# Designing a nanobody against a Phyllobacterium DUF982 protein

The target is a DUF982 domain-containing protein from Phyllobacterium, possibly represented here by a single domain.

Target sequence: MDDYRPFKIISVLRDGKSIGITSAYDAARYILEQWPEDAVGPKLETAKIILLKSLAHECSAAVARVAFVEGAKEAGIYIETSLRPPPTAKHGQRLGKRKPARRA

Starting nanobody (VHH) sequence: DVQLVESGGGVVQPGGSLRLSCVASGYTVSLLGVGWYRQAPGKEREKVAHIGVTGSTLYADSAKGRFTISRDESKNTVYLQMNSLRPEDTAAYYCRAYNGRTGKAYWGQGTLVTVSS

Structure prediction before any mutation:
Amino acid sequence: MDDYRPFKIISVLRDGKSIGITSAYDAARYILEQWPEDAVGPKLETAKIILLKSLAHECSAAVARVAFVEGAKEAGIYIETSLRPPPTAKHGQRLGKRKPARRA
Amino acid sequence: DVQLVESGGGVVQPGGSLRLSCVASGYTVSLLGVGWYRQAPGKEREKVAHIGVTGSTLYADSAKGRFTISRDESKNTVYLQMNSLRPEDTAAYYCRAYNGRTGKAYWGQGTLVTVSS
């Protein structure tokens, strides 16, 4: 088991770009070093506590992942992850049923 | 661009109440993180309340139990209800909005609150 406590990738927006976070350690660092001050709420405060517990092996990385996602949703920076299997060549087959939308 | 216009400031006696409004235009307010900040003369600006995109709220210790932040999506407005006001609440109050998708933040011009007898 990696001391970083890896978990399924979480994608968040930063300055219009997607940032991937793959462990409890990286999530905790991101909060401390990169999280916008304007985006701190009670779910993020809870996530800080749970991330520290996960790094101390007091709860699972999956529990910490959920807490971090709730903080990211609260901040409006969470990018929804597809529930489809990781792409192997079939990703986007349903896109052929969607038309490109004109933007006003 | 997001524009924020505050209103509702004024002069009130200790123990009184005021409701501040922050009307947003140019963007849907429920997609923004919105905070109320205050700055008293000679002091640094401080956050007193915040409402997140999901509606979750956070308060500074000095505001807990006395101030309530809320959002009315139909009016694209965020409110700060301030009860049990004290002279130390005297400050210029500012609304600040943050767009998590663009990383841009916006300030209103502020509204003055004076608590004195």
């Amino acid at each position: 088991m990696d001391d970083y406590r890896p978990f399924k990738i979480i994608s968040v927006l930063r300055d219009g770009k997607s940032i991937g976070i793959t462990s409890a350690y990286d999530a905790a660092r991101y909060i401390l070093e990169q999280w916008p001050e304007d985006a701190v709420g009670p779910k993020l405060e809870t996530a800080k506590i749970i991330l520290l517990k996960s790094l101390a092996h007091e709860c699972s990385a999956a529990v910490a992942r959920v807490a971090f996602v709730e903080g990211a949703k609260e901040a409006g920076i969470y990018i929804e992850t597809s529930l489809r299997p990781p792409p192997t060549a079939k990703h986007g087959q349903r896109l052929g049923k969607r038309k490109p939308a004109r933007r006003a | 661009d997001v524009q924020l216009v505050e209103s509702g400031g004024g002069v009130v006696q200790p123990g009184g109440s005021l409701r501040l409004s922050c009307v947003a235009s140019g963007y849907t307010v429920s997609l923004l993180g919105v905070g109320w900040y205050r700055q008293a003369p000679g002091k640094e600006r401080e956050k007193v309340a915040h409402i997140g995109v999901t509606g979750s709220t956070l308060y500074a210790d000095s505001a807990k139990g006395r101030f309530t932040i809320s959002r009315d999506e139909s009016k694209n407005t965020v409110y700060l209800q301030m009860n049990s006001l004290r002279p130390e609440d005297t400050a210029a109050y500012y609304c600040r909005a943050y767009n998590g998708r663009t990383g841009k933040a916006y300030w209103g011009q502020g509204t003055l609150v004076t608590v004195s007898s």

The site centers on the target's loop from Pro36 to Gly41, helical Pro42 and Lys73 to Ala75, and the loop residues Gly76 and Ile77, with Leu13 on a nearby strand. Asp38 and Glu74 provide negative charges among small or nonpolar neighbors. The nanobody approaches through CDR2 and CDR3, and its residues are numbered sequentially along the chain.

All structures and binding outcomes here are computed, and none has been tested experimentally. Each candidate is compared with the parent sequence, the best design so far. Mutations are always in the nanobody and are carried forward only where stated.

## Val53Arg

Val53Arg in CDR2 is predicted to weaken binding greatly. The parent's valine rests against the target's Gly76, and its backbone hydrogen-bonds to that of Glu74. The candidate has no reliably modelled binding position, perhaps because a long, charged side chain fits poorly where the backbones come so close.

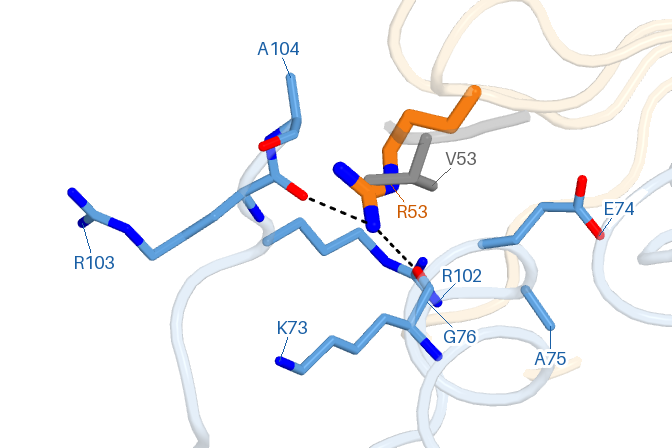
Val53Arg near the target's Lys73 to Gly76, with the old side chain gray, the new one orange and target residues blue. The close-ups each come from a single predicted structure, whose polar contacts are dashed; the discussion ignores those that don't recur across predictions.

## Gly100Ser

In CDR3, Gly100Ser is predicted to be very harmful, leaving the complex uncertain. Gly100 only grazes the target's Leu13, Ala75, Gly76 and Ile77. Any side chain here may crowd that surface, or the loop may need a backbone conformation that glycine adopts most easily.

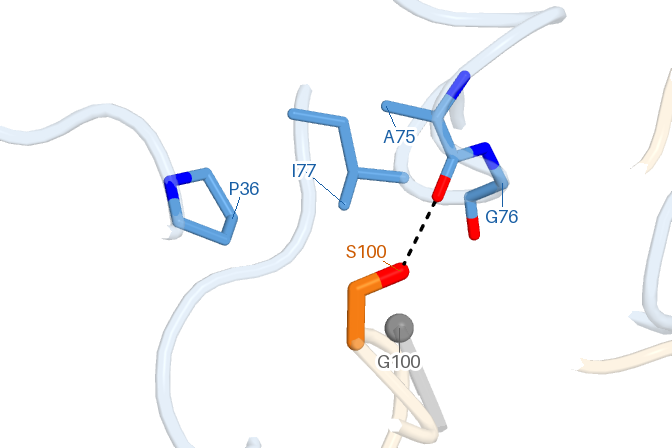
Gly100Ser beside the target's Pro36, Ala75, Gly76 and Ile77.

## Ser56Asn and Leu58Phe

Together, Ser56Asn and Leu58Phe are predicted to weaken binding severely. In the parent's CDR2, Ser56 touches the target's Pro42 and hydrogen-bonds to Glu74, while Leu58 lies against Gly41. Both replacements are larger and could disturb this fit, but no dependable arrangement emerges to show which matters.

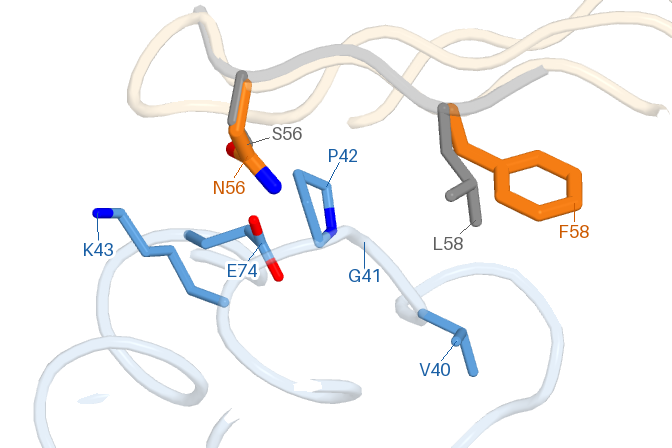
Ser56Asn and Leu58Phe, overlaid on the parent's pose, near the target's Val40 to Lys43 and Glu74.

## Tyr98Arg

A large loss of binding is predicted for Tyr98Arg in CDR3. The tyrosine covers the target's Pro36, Asp38 and Ala39. Arginine might seem suited to the aspartate, yet the candidate finds no convincing placement, suggesting that a broad ring serves this patch better than a positive charge.

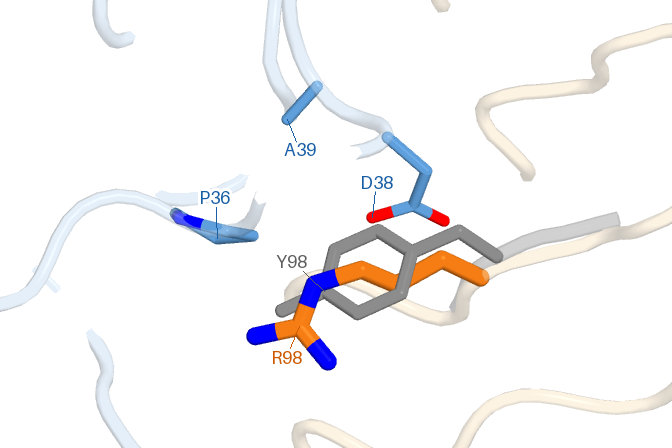
Tyr98Arg with the target's Pro36, Asp38 and Ala39.

## Arg101Tyr

Arg101Tyr, also in CDR3, is predicted to be very harmful. The arginine leans on the target's Leu13, and with tyrosine the binding mode becomes uncertain. Since a ring could also lie against leucine, that contact does not explain the loss.

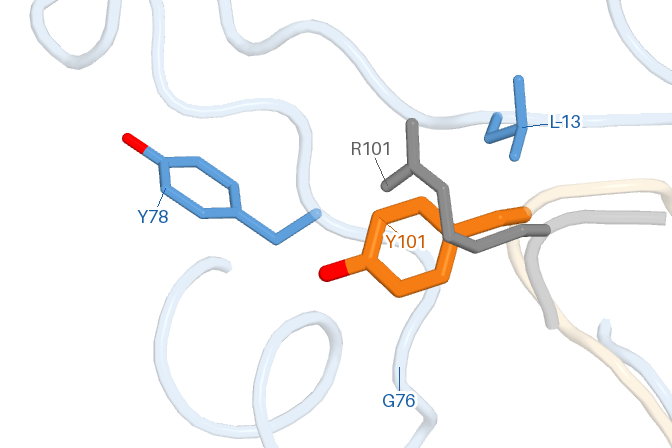
Arg101Tyr near the target's Leu13, Gly76 and Tyr78.

## Leu58Asp and Gly100Ala

Combining Leu58Asp with Gly100Ala is predicted to weaken binding sharply, and no trustworthy complex results. Aspartate replaces a nonpolar contact at the target's Gly41 with a charge near an already acidic site. Alanine adds a methyl group close to the target's Ala75 to Ile77. Either could be responsible.

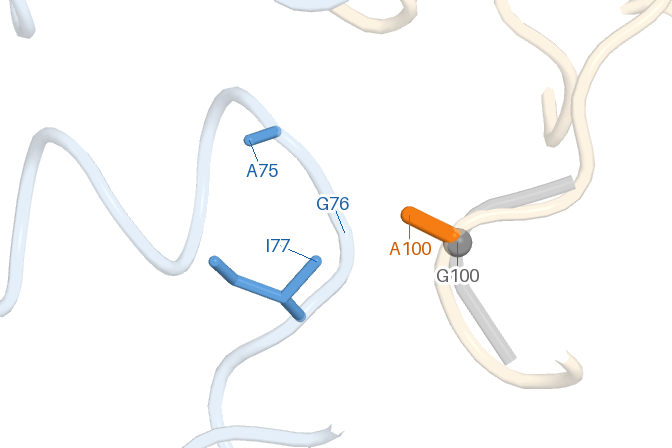
Gly100Ala beside the target's Ala75, Gly76 and Ile77.

## His50Phe and Gly100Ser

The candidate carrying His50Phe and Gly100Ser is predicted to bind far more weakly. His50 in CDR2 brushes the target's Asp38 and Val40 in the parent, whereas the candidate cannot be placed reliably. Gly100Ser does similar damage alone, so little can be learned about the phenylalanine.

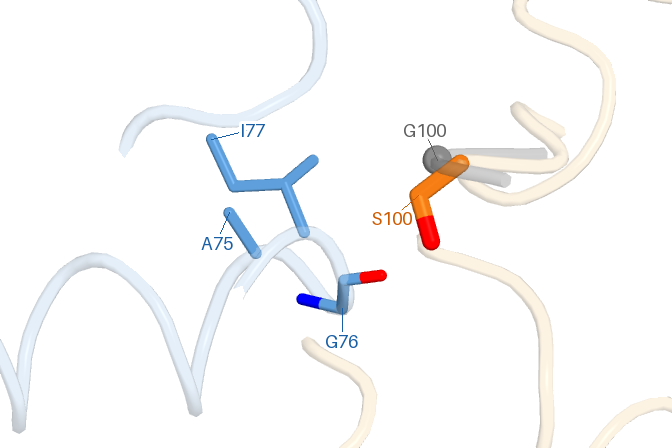
Gly100Ser, overlaid on the parent's pose, beside the target's Ala75 to Ile77.

## Leu31Asn and Tyr98Trp

Leu31Asn with Tyr98Trp is predicted to be harmless, leaving binding about the same. Neither residue at CDR1 position 31 makes lasting contact with the target. Tryptophan keeps the tyrosine's contacts with the target's Pro36, Asp38 and Ala39 and also reaches Ala75 and Ile77. This wider coverage brings no net gain, and the parent sequence stays.

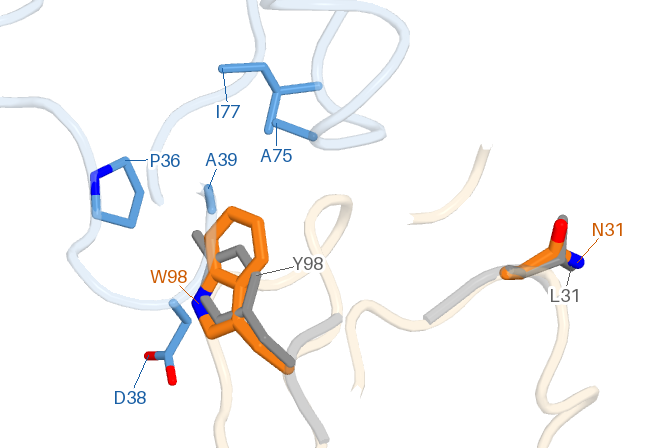
Tyr98Trp and Leu31Asn, shown with the target's Pro36, Asp38, Ala39, Ala75 and Ile77.

## Thr54Ile and Arg96Phe

Predicted binding falls steeply with Thr54Ile and Arg96Phe. In the parent, Thr54 of CDR2 sits against the target's Lys73 and Glu74, and Arg96 of CDR3 forms a salt bridge with Asp38. The candidate offers nonpolar groups to these charged residues and has no clear binding position. Losing the bridge is a plausible cause, though it is not isolated.

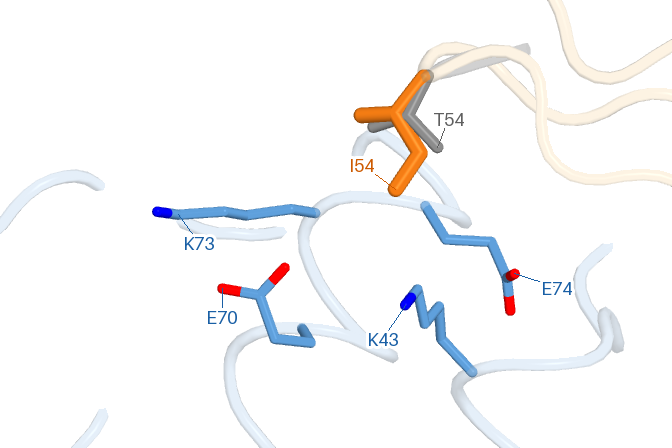
Thr54Ile, overlaid on the parent's pose, near the target's Lys43, Glu70, Lys73 and Glu74.

## Val53Ile and Thr54Val

Val53Ile and Thr54Val are jointly predicted to be very harmful, leaving the complex poorly defined. One adds a carbon beside the target's Gly76, and the other removes a hydroxyl beside Lys73 and Glu74. The CDR2 stretch that makes the backbone hydrogen bond appears sensitive even to conservative changes.

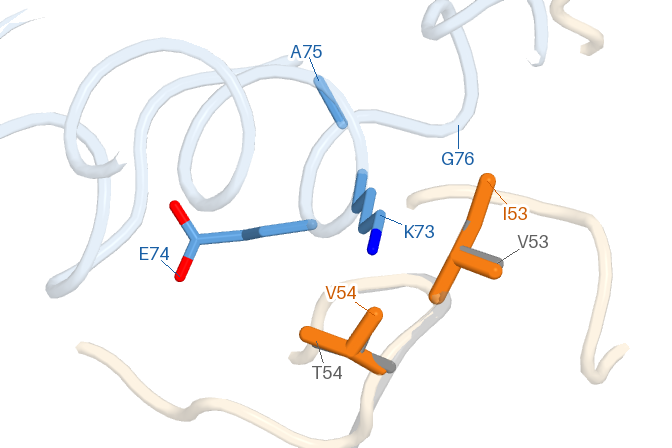
Val53Ile and Thr54Val, overlaid on the parent's pose, against the target's Lys73 to Gly76.

## Tyr98Pro

Tyr98Pro is predicted to weaken binding greatly. Proline removes the aromatic surface covering the target's Pro36, Asp38 and Ala39 and constrains the CDR3 backbone. Either effect could explain why no reliable complex is modelled.

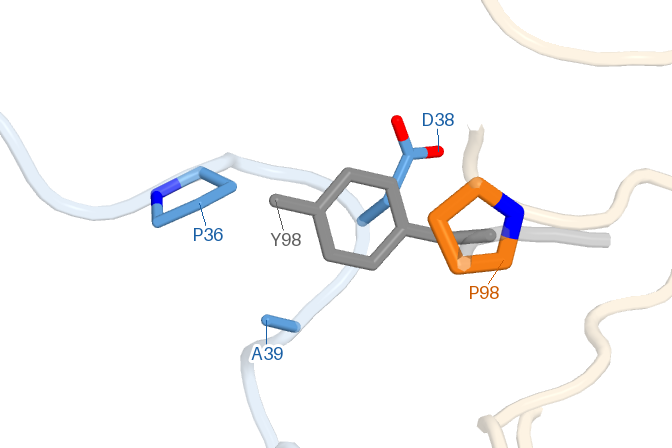
Tyr98Pro, overlaid on the parent's pose, with the target's Pro36, Asp38 and Ala39.

## Thr57Ser and Arg96Asp

The pair Thr57Ser and Arg96Asp is predicted to be very harmful, with no credible binding mode. Thr57 in CDR2 only skims the target's Pro42, whereas Arg96Asp puts a negative charge opposite Asp38. Repulsion in place of a salt bridge is the likelier cause, although the mutations are not separated.

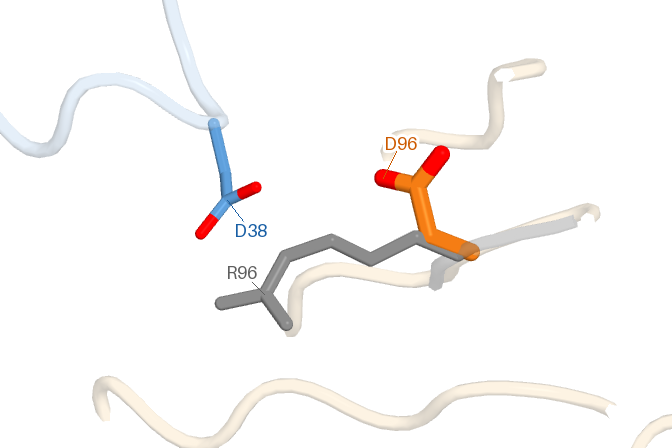
Arg96Asp, overlaid on the parent's pose, facing the target's Asp38.

## Arg96Lys and Tyr98Trp

Arg96Lys with Tyr98Trp is predicted to strengthen binding. Lysine keeps the salt bridge to the target's Asp38, though it loses the arginine's packing there. Tryptophan again extends to the target's Ala75 and Ile77, and the nanobody's His50 settles against Val40.

Tryptophan gave no gain alongside Leu31Asn, so the shorter, slimmer lysine may help accommodate it, but neither mutation is tested alone. This candidate becomes the parent sequence.

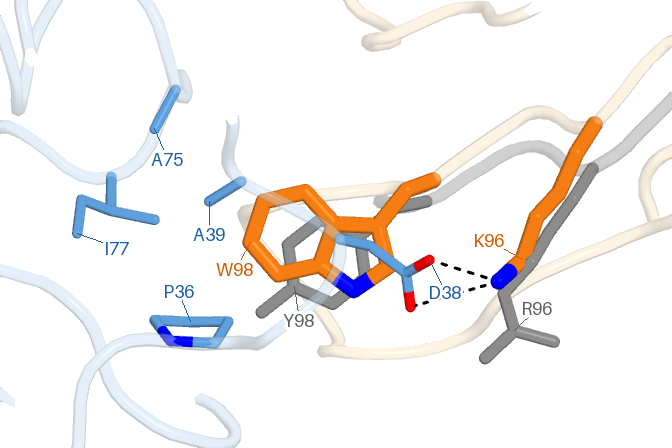
Arg96Lys and Tyr98Trp with the target's Pro36, Asp38, Ala39, Ala75 and Ile77.

## Gly33Ala

In CDR1, Gly33Ala is predicted to be helpful. Glycine has no steady contact with the target, while alanine lightly touches Asp38 and Ala39. The nanobody's framework Tyr37 now hydrogen-bonds to Asp38, and Lys96 gains close packing against it. The methyl group may fill a small gap and steady the aspartate among its partners. The mutation joins the parent sequence.

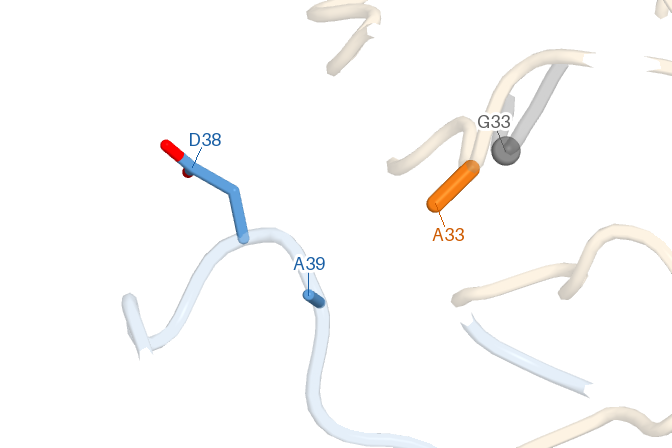
Gly33Ala next to the target's Asp38 and Ala39.

## Leu58Met

Leu58Met is predicted to strengthen binding. In the current parent, leucine contacts the target's Gly41 and Pro42, and methionine keeps both while adding Val40. Its flexible, unbranched chain probably follows this surface better. Although the nanobody's Arg101 loses a backbone hydrogen bond with the target's Gly16, the mutation is carried forward.

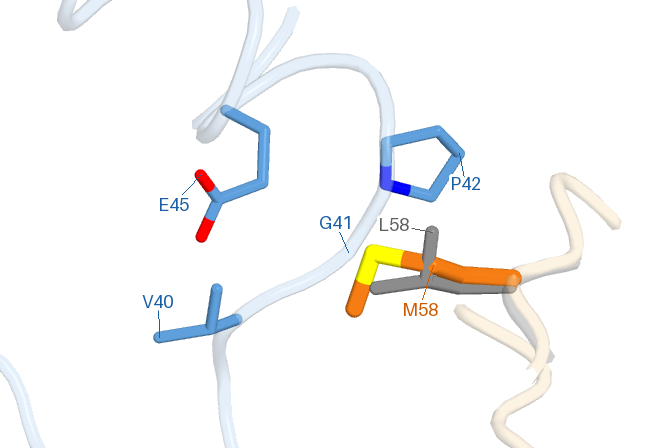
Leu58Met along the target's Val40, Gly41, Pro42 and Glu45.

## Ser56Glu and Trp98Ala

Ser56Glu with Trp98Ala is predicted to weaken binding severely, leaving the placement unresolved. Glutamate puts a like charge where serine hydrogen-bonds to the target's Glu74. Alanine removes the ring that spans from the target's Pro36 to Ile77. Either change could account for the loss.

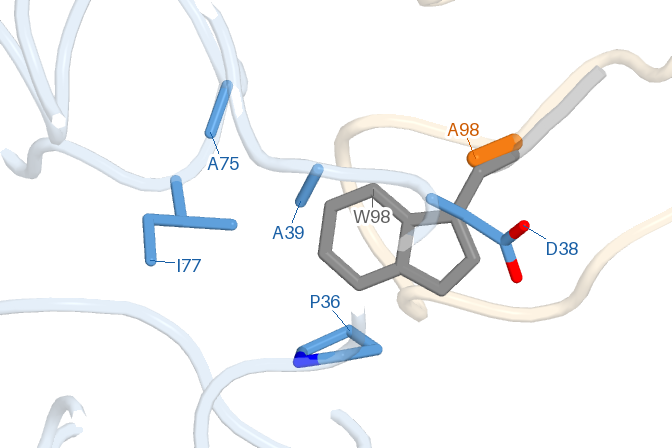
Trp98Ala, overlaid on the parent's pose, with the target's Pro36, Asp38, Ala39, Ala75 and Ile77.

## Lys96Gly

On its own, Lys96Gly is predicted to be very harmful. Glycine can supply neither the salt bridge nor the side-chain packing with the target's Asp38, and the complex becomes uncertain. Added backbone flexibility may also contribute.

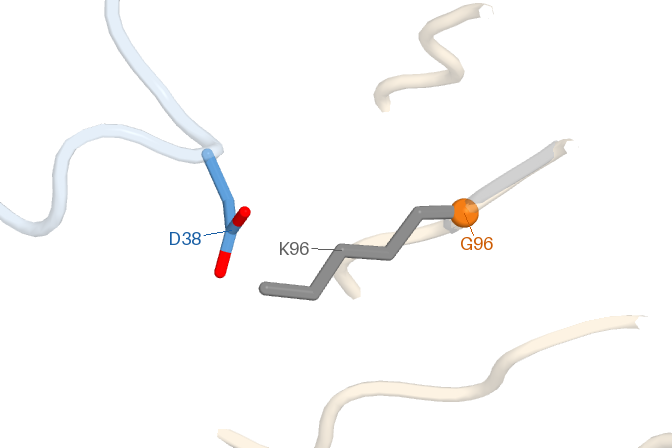
Lys96Gly, overlaid on the parent's pose, opposite the target's Asp38.

## Trp98Tyr and Gly100Ala

Much weaker binding is predicted for Trp98Tyr with Gly100Ala. The complex can still be modelled, and tyrosine holds the target's Pro36, Asp38 and Ala39 but gives up Ala75 and Ile77. Alanine makes the same faint contacts as glycine. The smaller ring may explain the loss, but strain at position 100 could too, since every candidate replacing that glycine fares badly.

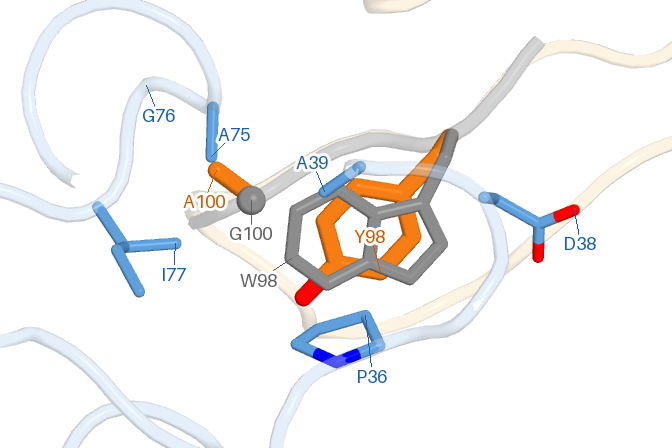
Trp98Tyr and Gly100Ala with the target's Pro36, Asp38, Ala39 and Ala75 to Ile77.

## Lys96Asn

Lys96Asn is predicted to weaken binding greatly and yields no dependable complex. Asparagine can donate hydrogen bonds, but it is short and neutral. Polarity alone appears insufficient, and the target's Asp38 seems to need a positive charge that can reach it.

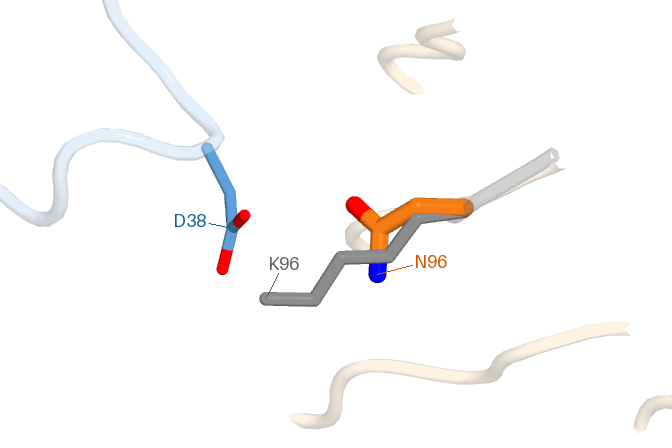
Lys96Asn, overlaid on the parent's pose, opposite the target's Asp38.

## The resulting design

The best design carries Gly33Ala, Leu58Met, Arg96Lys and Tyr98Trp. Its interface is modelled with confidence, and it is predicted to bind far better than the starting nanobody.

Final sequence: DVQLVESGGGVVQPGGSLRLSCVASGYTVSLLAVGWYRQAPGKEREKVAHIGVTGSTMYADSAKGRFTISRDESKNTVYLQMNSLRPEDTAAYYCKAWNGRTGKAYWGQGTLVTVSS

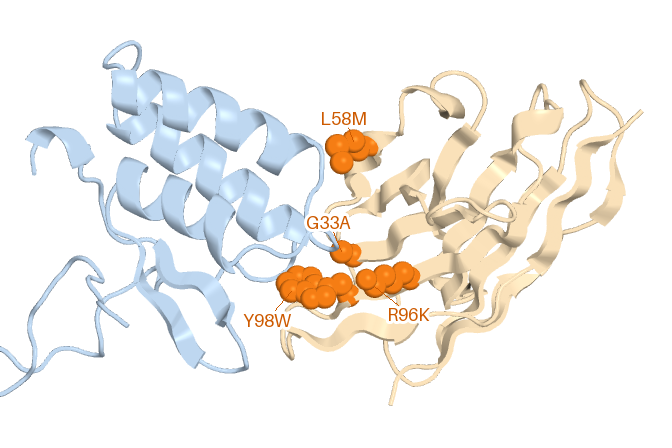
The final complex, with the target pale blue, the nanobody pale orange and side chains that differ from the start as orange spheres.

## What this target wants from a binder

The predictions favor a binder built around the target's Asp38, with a long, positive side chain at position 96, a hydrogen bond from Tyr37 and a small alanine nearby at position 33. At position 98 they favor an aromatic ring, and tryptophan, paired with Lys96, bridges the target's Pro36 to Ala39 loop and its Ala75 and Ile77. Flexible, nonpolar Met58 suits the target's Val40 to Pro42, with His50 also meeting Val40.

Around the target's Glu74, the predictions favor keeping the compact CDR2 residues: Val53 with its backbone hydrogen bond, Thr54 alongside it and Ser56 with its hydroxyl. They disfavor neutral or acidic residues at position 96, loss of the ring at 98, a side chain at 100, arginine at 53 and tyrosine at 101. Acidic residues at 56 and 58 also look risky, though they are seen only in combination with other mutations.